The target is a DUF218 domain-containing protein from Paenibacillus.

Target sequence: MSAAKETKLISTIEPDKLTPEQIEIVLGIHWEEDEEATADCVFVFCNDLQEFLQERVDKAINLYKAGKAPYILFSGGNAWGKHDFIEAVRAKERAMELGVPESAILIETESYHTKENVIASLFVLERKLGLHKLKRILVVSHEGHLRRCLLTLRTYMPNWIEYAISPVKLKMIDRDHWWDNIEVKKLAIKQVKDLVTYIRQGQLVDEQIEI

Starting minibinder sequence: MVSIEVLFERTVNNVDVEVIRDKGKLYISVYDHFAQQQLMVAALKDTSLEKAIEYAREFVEAVEKDPRGLVGAMEFAKRKRGDFESVFEPISLR

Predicted starting complex, target first:
């Protein structure tokens, strides 16, 4: 039986007392595509896992080719020197290979995490487009990451910018049994805990959600 | 409720090292706050809680010795692969 939802600030959530459904709500799992949105730029939060990176890049290429935005920004560096590649560079290489002109591609190559993706991209966006000209950004990342992305954008980007989302589906999330996998369960709980912690610390703006 | 029992926890150099229990089994969990990334959740082969905590303390020591934290934890895991081989691959949602 589904209990009635209530409006709560994310900062007030107790992460260890949530049901799987409530965790999905907090993380934005199962969020839907904004099918009609267009934007001035697609903003891709890159990832160091090759499969995730490719899925996010391919989503952004499809948005660009469908005319949803004239530019794609790939944001992501080399997390702690873990790899012999820079995430945004690899993303750009794939987009060009698949027919996106180099003039439509922006890269941010120094960031190691979501907060730095946004902060470091401010300079790239100002230099290429002018922040005052950005009215809407189409945000690409995996479901389960997008709430953090949106809160980070709302915290550190100019307040006039509006956001639409284009979620990449997490193939390993299954409504019926993802919590049986200890690695997925530990990760999901940690993501909720980190989100609450970052908001309580003042690193991210808070948000009311129906949970 | 979705929860995991935490039996040992230490944070050093922005890395969390934990011993956790889930459905009667013990795991070591290593998370890097700097990169906001879960590095490992590894099942321990035929191990008591006391031995699991001892392994976790060795991870903590490795992280403490490397000023980059994360690199120390990764190098320690690589050297101890036979003791700490994960049943699952790390997953990043960054």
């Amino acid at each position: 039986m589904s209990a009635a939802k209530e409006t709560k600030l994310i900062s007030t959530i107790e992460p260890d007392k949530l049901t799987p459904e409530q965790i999905e709500i907090v993380l934005g799992i199962h969020w839907e595509e904004d099918e009609e949105a267009t934007a001035d730029c697609v903003f891709v939060f890159c990832n160091d896992l090759q499969e995730f990176l490719q899925e996010r890049v391919d989503k952004a290429i499809n948005l660009y080719k469908a005319g949803k935005a004239p530019y794609i920004l790939f944001s992501g560096g080399n997390a702690w020197g873990k790899h012999d590649f820079i995430e945004a560079v690899r993303a750009k290489e794939r987009a060009m290979e698949l027919g996106v002109p180099e003039s439509a591609i922006l890269i941010e190559t120094e960031s190691y995490h979501t907060k730095e993706n946004v902060i470091a991209s401010l300079f790239v966006l100002e230099r290429k487009l002018g922040l005052h000209k950005l009215k809407r950004i189409l945000v690409v990342s995996h479901e389960g990451h997008l709430r953090r992305c949106l809160l980070t954008l709302r915290t550190y980007m100019p307040n006039w910018i509006e956001y639409a989302i284009s979620p990449v589906k997490l193939k390993m999330i299954d409504r019926d049994h993802w919590w049986d996998n200890i690695e997925v369960k530990k990760l999901a709980i940690k993501q909720v805990k980190d989100l609450v912690t970052y908001i309580r610390q003042g690193q991210l703006v808070d948000e009311q959600i129906e949970i | 409720m979705v929860s995991i029992e935490v039996l040992f926890e230490r944070t050093v150099n922005n890395v969390d090292v934990e011993v956790i229990r889930d459905k009667g089994k013990l795991y070591i969990s290593v998370y890097d706050h700097f990169a906001q990334q879960q590095l490992m959740v590894a099942a321990l082969k035929d191990t008591s809680l006391e031995k699991a905590i001892e392994y976790a303390r060795e991870f903590v020591e490795a992280v403490e010795k490397d000023p980059r934290g994360l690199v120390g934890a990764m190098e320690f895991a690589k050297r101890k692969r036979g003791d700490f081989e994960s049943v699952f691959e790390p997953i990043s949602l960054r």

All structures and changes in binding described here were predicted by computation, and none was measured.

## Variant 1: M1L/D16N

The mutations M1L/D16N were predicted to be neutral, so the starting design remained the parent sequence. At the binder's N-terminus, leucine kept methionine's contact with target Lys17 and also reached Leu18. On the binder's second strand, Asp16 had formed a salt bridge with target Lys190, whereas the uncharged Asn16 found no lasting partner. The bridge appeared dispensable, although gains elsewhere could have masked its loss.

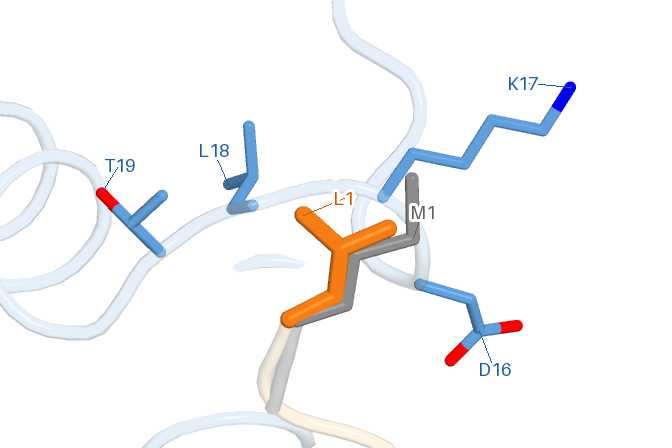
Close-up of M1L near target Lys17 and Leu18, with the old side chain in gray, the new one in orange and the target's residues in blue. Here and below, any dashes link polar atoms that lie close in one sampled model; the text counts only contacts that most of the models share.

## Variant 2: L70N/L93Q

L70N/L93Q scored level with the parent sequence and was not kept. Leu70, in the binder's second helix, had rested against target Trp80, which the polar asparagine only grazed. In the binder's C-terminal loop, Leu93 had met target Leu170, while Gln93 lay against Leu187 and Gln191 instead. Neither leucine seemed essential.

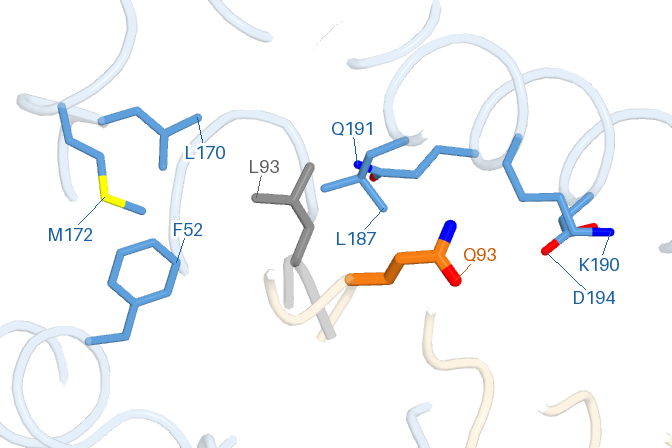
Close-up of L93Q with target Leu170, Leu187 and Gln191.

## Variant 3: V41R

V41R was computed to be unfavorable and was discarded. Val41, on the binder's fourth strand, had sat against target Glu183 and Lys186. Arginine kept those contacts and added a salt bridge to Glu183, but binder Ile20 lost touch with target Ile182, and binder Lys23 lost its bridge to target Asp180. A long polar side chain may have disturbed the fit of the binder's strands against this target helix, costing more than the new charge pair supplied.

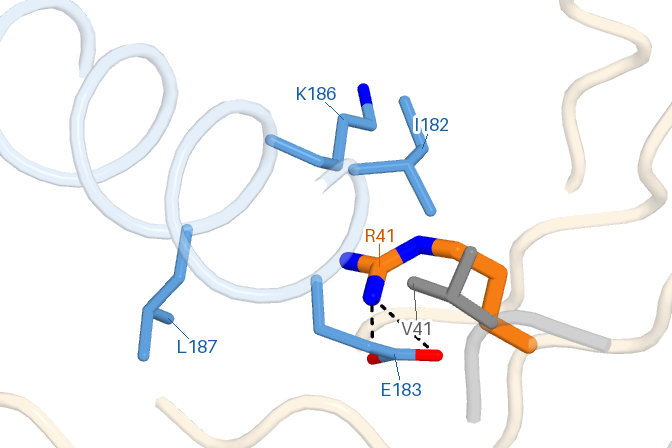
Close-up of V41R with target Ile182, Glu183 and Lys186.

## Variant 4: R68K/F88Y

R68K/F88Y was predicted to be neutral, leaving the parent sequence in place. Both mutations were conservative changes in binder loops. Arg68 had only brushed target Trp80, and lysine made no persistent contact. Phe88 had touched target Ile182 and Glu183, while tyrosine retained only Glu183. Several contacts along that target helix faded as the backbone of binder Leu93 gained a hydrogen bond to target Asn47, so losses and gains may have balanced.

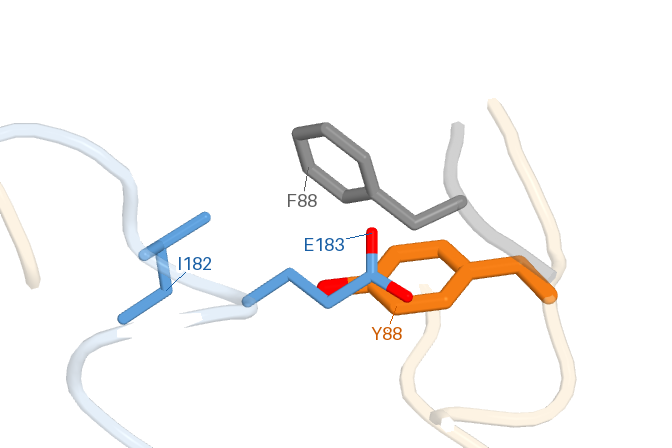
Close-up of F88Y with target Ile182 and Glu183, the old binder laid onto the new pose.

## Variant 5: Q36Y/M74Q

Q36Y/M74Q scored about the same as the parent sequence and was set aside. Gln36, on the binder's fourth strand, had hydrogen-bonded to target Arg148 and touched His113 and Tyr198. Tyrosine gave up that bond but lay against those same residues and Asp194, with its backbone bonded to target Gln191. In the binder's second helix, glutamine at position 74 largely lost methionine's contact with target Lys82. The site around position 36 evidently had room for a ring, though the pair brought no net gain.

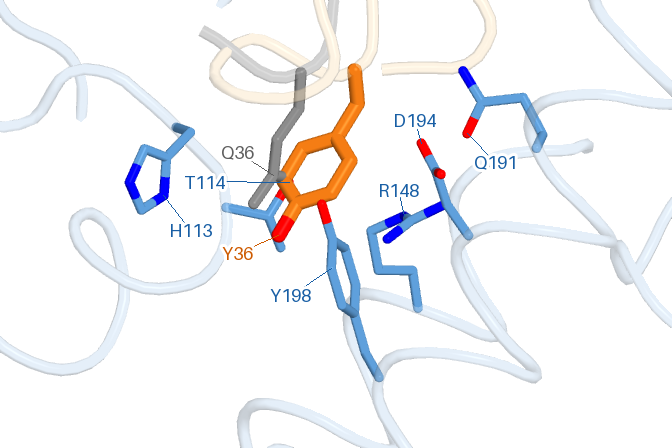
Close-up of Q36Y with target His113, Arg148, Gln191, Asp194 and Tyr198.

## Variant 6: D16Q/Y27F

The predicted effect of D16Q/Y27F was neutral, and neither mutation was retained. Binder Gln16 replaced aspartate's salt bridge to target Lys190 with a hydrogen bond. On the binder's third strand, phenylalanine rested on target Ile182 as tyrosine had, suggesting that the ring mattered more than its hydroxyl. As in variant 1, a charge at position 16 looked optional.

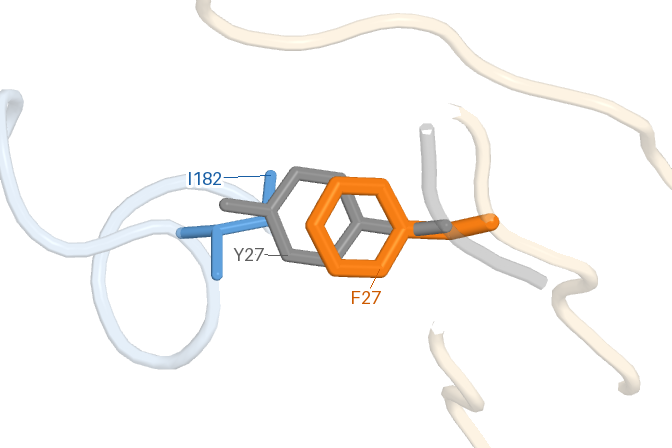
Close-up of Y27F with target Ile182.

## Variant 7: D22Y/V41N

D22Y/V41N scored far below the parent sequence and was dropped. The complex could not be modelled with confidence, so only the old contacts offered clues. Asp22, on the binder's second strand, had touched target Ile182 and paired with Lys185. Tyrosine removed that charge and added bulk, while asparagine put a polar group in place of the strand-favoring Val41. Either could have been responsible, although the result agreed with variant 3 in suggesting that position 41 tolerated polar replacements poorly.

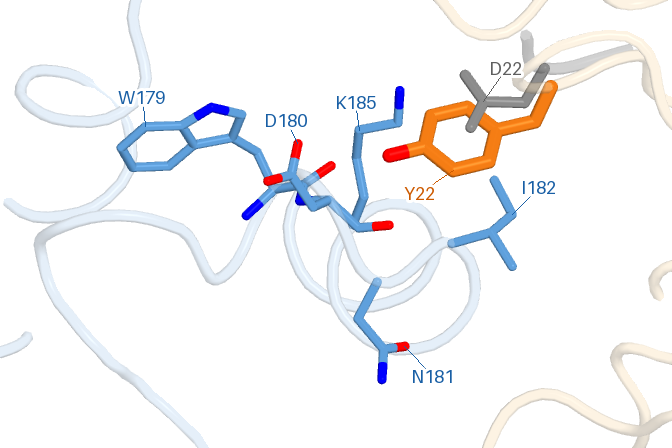
Close-up of D22Y with target Asp180, Ile182 and Lys185, the variant laid onto the earlier design's pose.

## Variant 8: F34E/P90V/I91L

F34E/P90V/I91L was computed to be neutral and was not carried forward. In a binder loop, Phe34 had touched target Trp80 and Tyr112, and glutamate kept only Trp80. Near the binder's C-terminus, Val90 made fuller contact with target Glu183 than proline had. Leu91 preserved isoleucine's hydrophobic contacts with target Phe52 and Met172 but lost Glu183 and Leu187. Position 34 apparently did not require an aromatic ring.

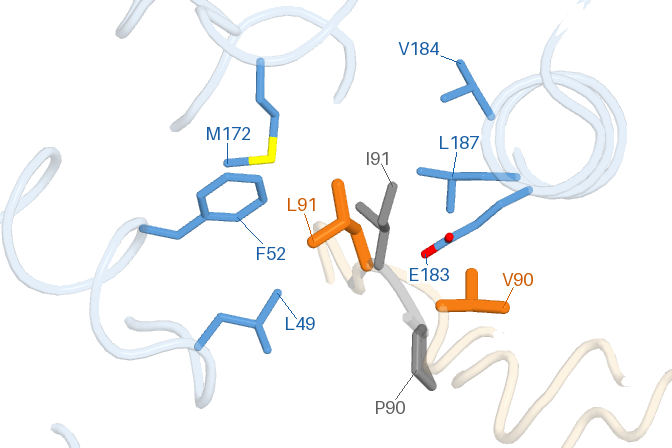
Close-up of I91L and P90V with target Phe52, Met172, Glu183 and Leu187.

## Variant 9: Q38V

Q38V was predicted to be beneficial, and this variant became the parent sequence. Gln38, on the binder's fourth strand, had made only glancing contact with target Lys186. Valine settled against both Lys186 and Leu187. Its short, branched side chain suits a β-strand and plausibly matched the nonpolar surface offered by leucine and the stem of lysine.

The effect spread beyond the mutation. Binder His33 gained hydrogen bonds to target Asp194 and Tyr198, and binder Glu18 gained a salt bridge to target Lys190, while binder Gln36 left target His113 and Tyr198. The binder may have seated itself somewhat differently along the helix.

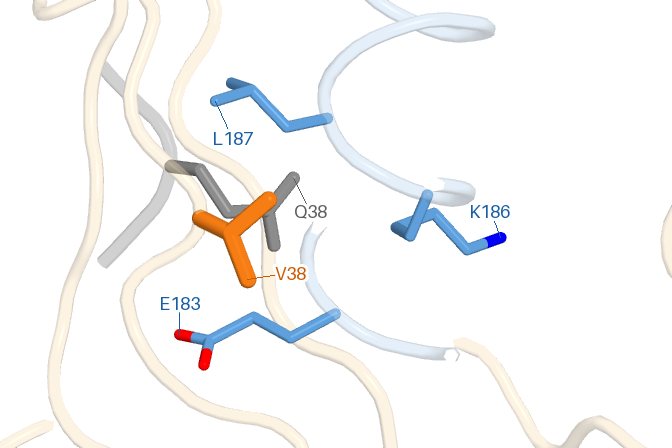
Close-up of Q38V with target Glu183, Lys186 and Leu187.

## Variant 10: L70I/E89R

L70I/E89R scored on a par with the new parent sequence and was not adopted. Binder Leu70 had by then been touching target Lys82, a contact that isoleucine did not sustain. In the binder's C-terminal loop, position 89 only skimmed target Glu183, whether it held glutamate or arginine. Reversing the charge produced no salt bridge, probably because the residue lay at the margin of the interface.

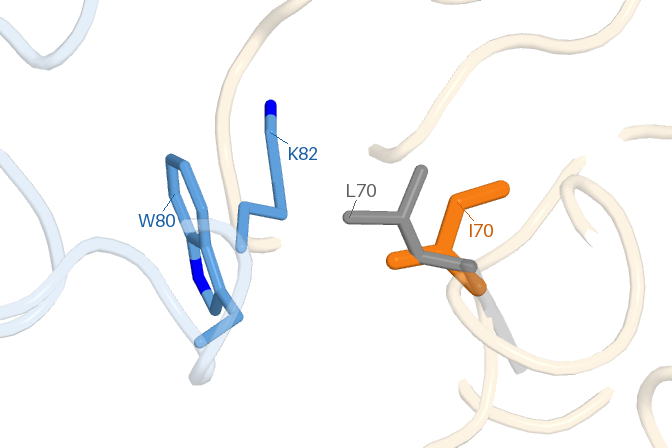
Close-up of L70I with target Trp80 and Lys82.

## Variant 11: I91L

On its own, I91L was predicted to be neutral, so the parent sequence kept isoleucine. Binder Ile91 had lain against target Glu183 and Leu187. Leucine held both, reached Val184 and formed a backbone hydrogen bond to Glu183. The additional contacts brought no computed advantage, suggesting that either isomer covered this patch adequately.

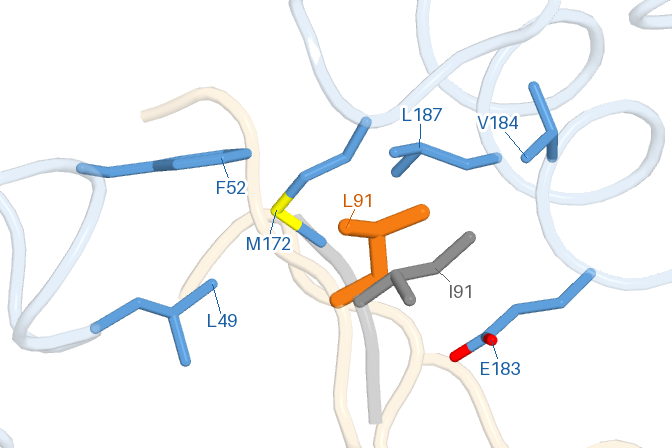
Close-up of I91L with target Glu183, Val184 and Leu187.

## Variant 12: F34D/I91F

F34D/I91F was computed to be favorable, and both mutations entered the parent sequence. Binder Asp34 stayed against target Trp80, as phenylalanine had. The larger Phe91 kept isoleucine's contacts with target Glu183 and Leu187 and extended to Met172. Elsewhere, binder Tyr31 gained contact with target Leu187 and binder Met40 with target Ile182, while binder Val41 drew away from the helix. Fuller hydrophobic coverage or a more suitable loop residue at position 34 could have helped, but neither mutation was tested alone.

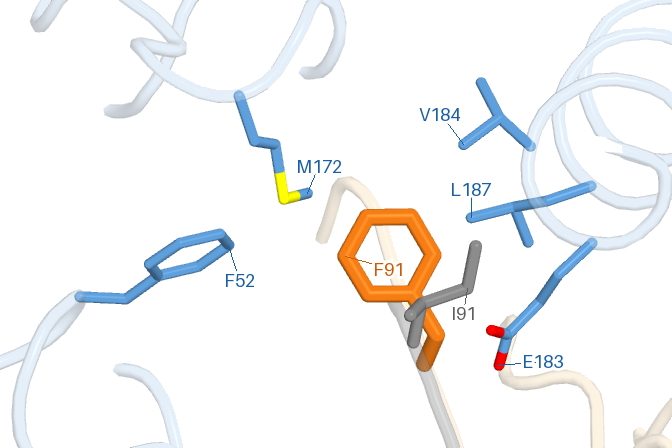
Close-up of I91F with target Met172, Glu183 and Leu187.

## Variant 13: R10E/N14H/Q37E

R10E/N14H/Q37E was predicted to be strongly deleterious and was rejected. Binder positions 10, on the first strand, and 14, in a loop, had no consistent contact with the target before or after mutation. On the binder's fourth strand, Gln37 had hydrogen-bonded to target Asp48. Glutamate brought a negative charge close to that aspartate but also formed a salt bridge with target Lys82. This mixed exchange did not clearly explain so large a drop, and the other mutations may have acted through the binder's own structure.

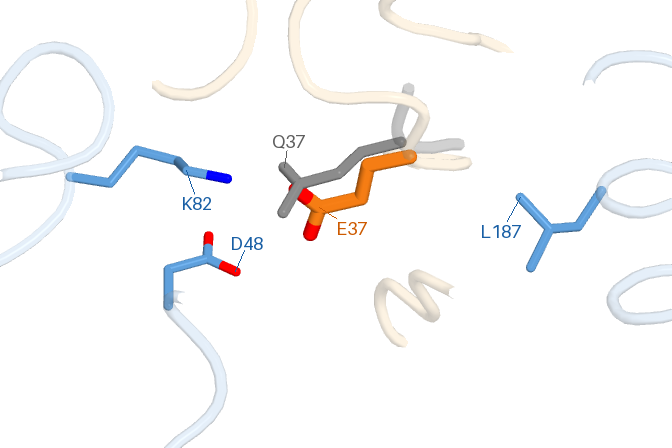
Close-up of Q37E with target Asp48 and Lys82.

## Variant 14: N14H/F91L

N14H/F91L scored below the parent sequence and was also discarded. Binder His14 again stayed clear of the target. Leu91 kept phenylalanine's contacts with target Met172, Glu183 and Leu187 and added Val184, although binder Tyr31 and Met40 lost contacts along the same target helix. The contacts at the mutated sites offered little explanation. Suspicion fell on N14H, shared with variant 13, since asparagine can adopt turn conformations that most residues find costly.

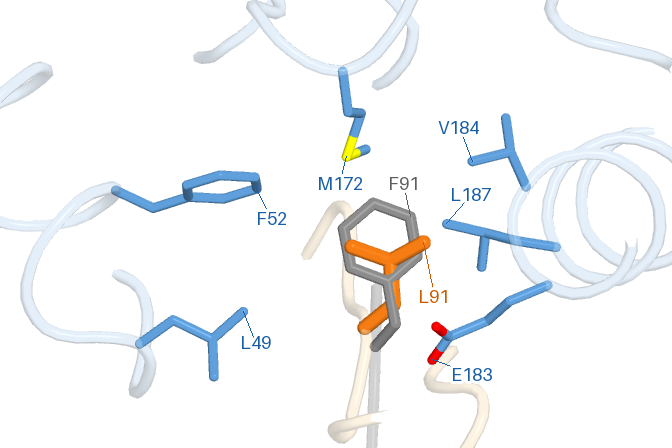
Close-up of F91L with target Met172, Glu183, Val184 and Leu187.

## Variant 15: Q37E/Y55K/F91L

Q37E/Y55K/F91L scored above the parent sequence and replaced it. Binder Glu37 again traded its hydrogen bond to target Asp48 for a salt bridge to Lys82, despite the nearby like charge. Leu91 touched target Glu183, Val184 and Leu187 but let go of Met172. Position 55, in the binder's first helix, lay off the interface as either tyrosine or lysine, so any contribution from it was presumably indirect.

No single mutation could be credited. However, Q37E and F91L had each appeared in an unfavorable variant containing N14H, and their presence in a favorable one strengthened the inference that His14 had been a liability.

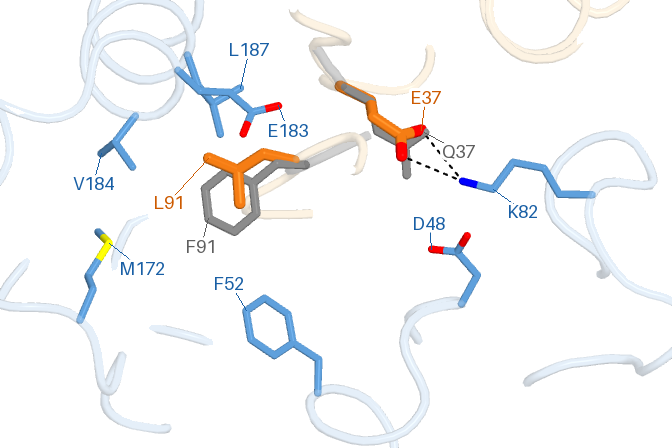
Close-up of F91L and Q37E with target Asp48, Lys82, Glu183, Val184 and Leu187.

## The resulting design

Variant 15 was the best design overall. It differed from the start by F34D/Q37E/Q38V/Y55K/I91L, scored far above it and had a confidently predicted interface.

Final sequence: MVSIEVLFERTVNNVDVEVIRDKGKLYISVYDHDAQEVLMVAALKDTSLEKAIEKAREFVEAVEKDPRGLVGAMEFAKRKRGDFESVFEPLSLR

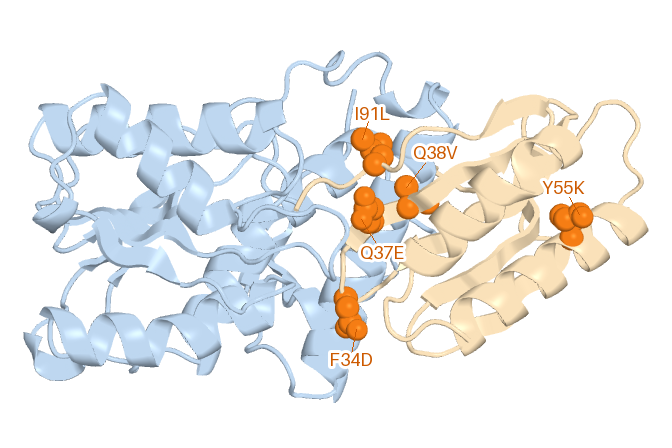
The whole final complex, with the target in pale blue, the binder in pale orange and the side chains that differ from the start as orange spheres.

## What this target wants from a binder

The predictions favored a binder that covered the target helix from Ile182 to Asp194 with nonpolar side chains and met its charges with polar ones. Binder Ile4, Ile20, Tyr27 and Met40 surrounded target Ile182, while binder Tyr31, Val38, Leu91 and Leu93 gathered around target Leu187. The clearest preference was for small, hydrophobic valine over glutamine at position 38, the only gain traced to a single mutation. Position 91 accommodated isoleucine, leucine or phenylalanine, and position 27 either tyrosine or phenylalanine.

Binder Glu18 and Asp22 supplied acidic partners for target Lys185, Lys186 and Lys190, and binder Tyr31 and His33 hydrogen-bonded to target Asp194. Binder Asp34 and Glu37 suited the target loop bearing Trp80 and Lys82, though neither was shown to help alone. At the binder's ends, Val2 formed a backbone hydrogen bond with target Leu18, and Arg94 paired with target Asp48 and Glu87. Neither residue was varied, so their importance rested on modelled contacts only.

The predictions argued against arginine at binder position 41 and, less directly, against D22Y/V41N and histidine at position 14, with R10E also under suspicion. They favored a close nonpolar fit along the helix and care with residues that may shape the binder itself, since an added salt bridge did not by itself ensure better predicted binding.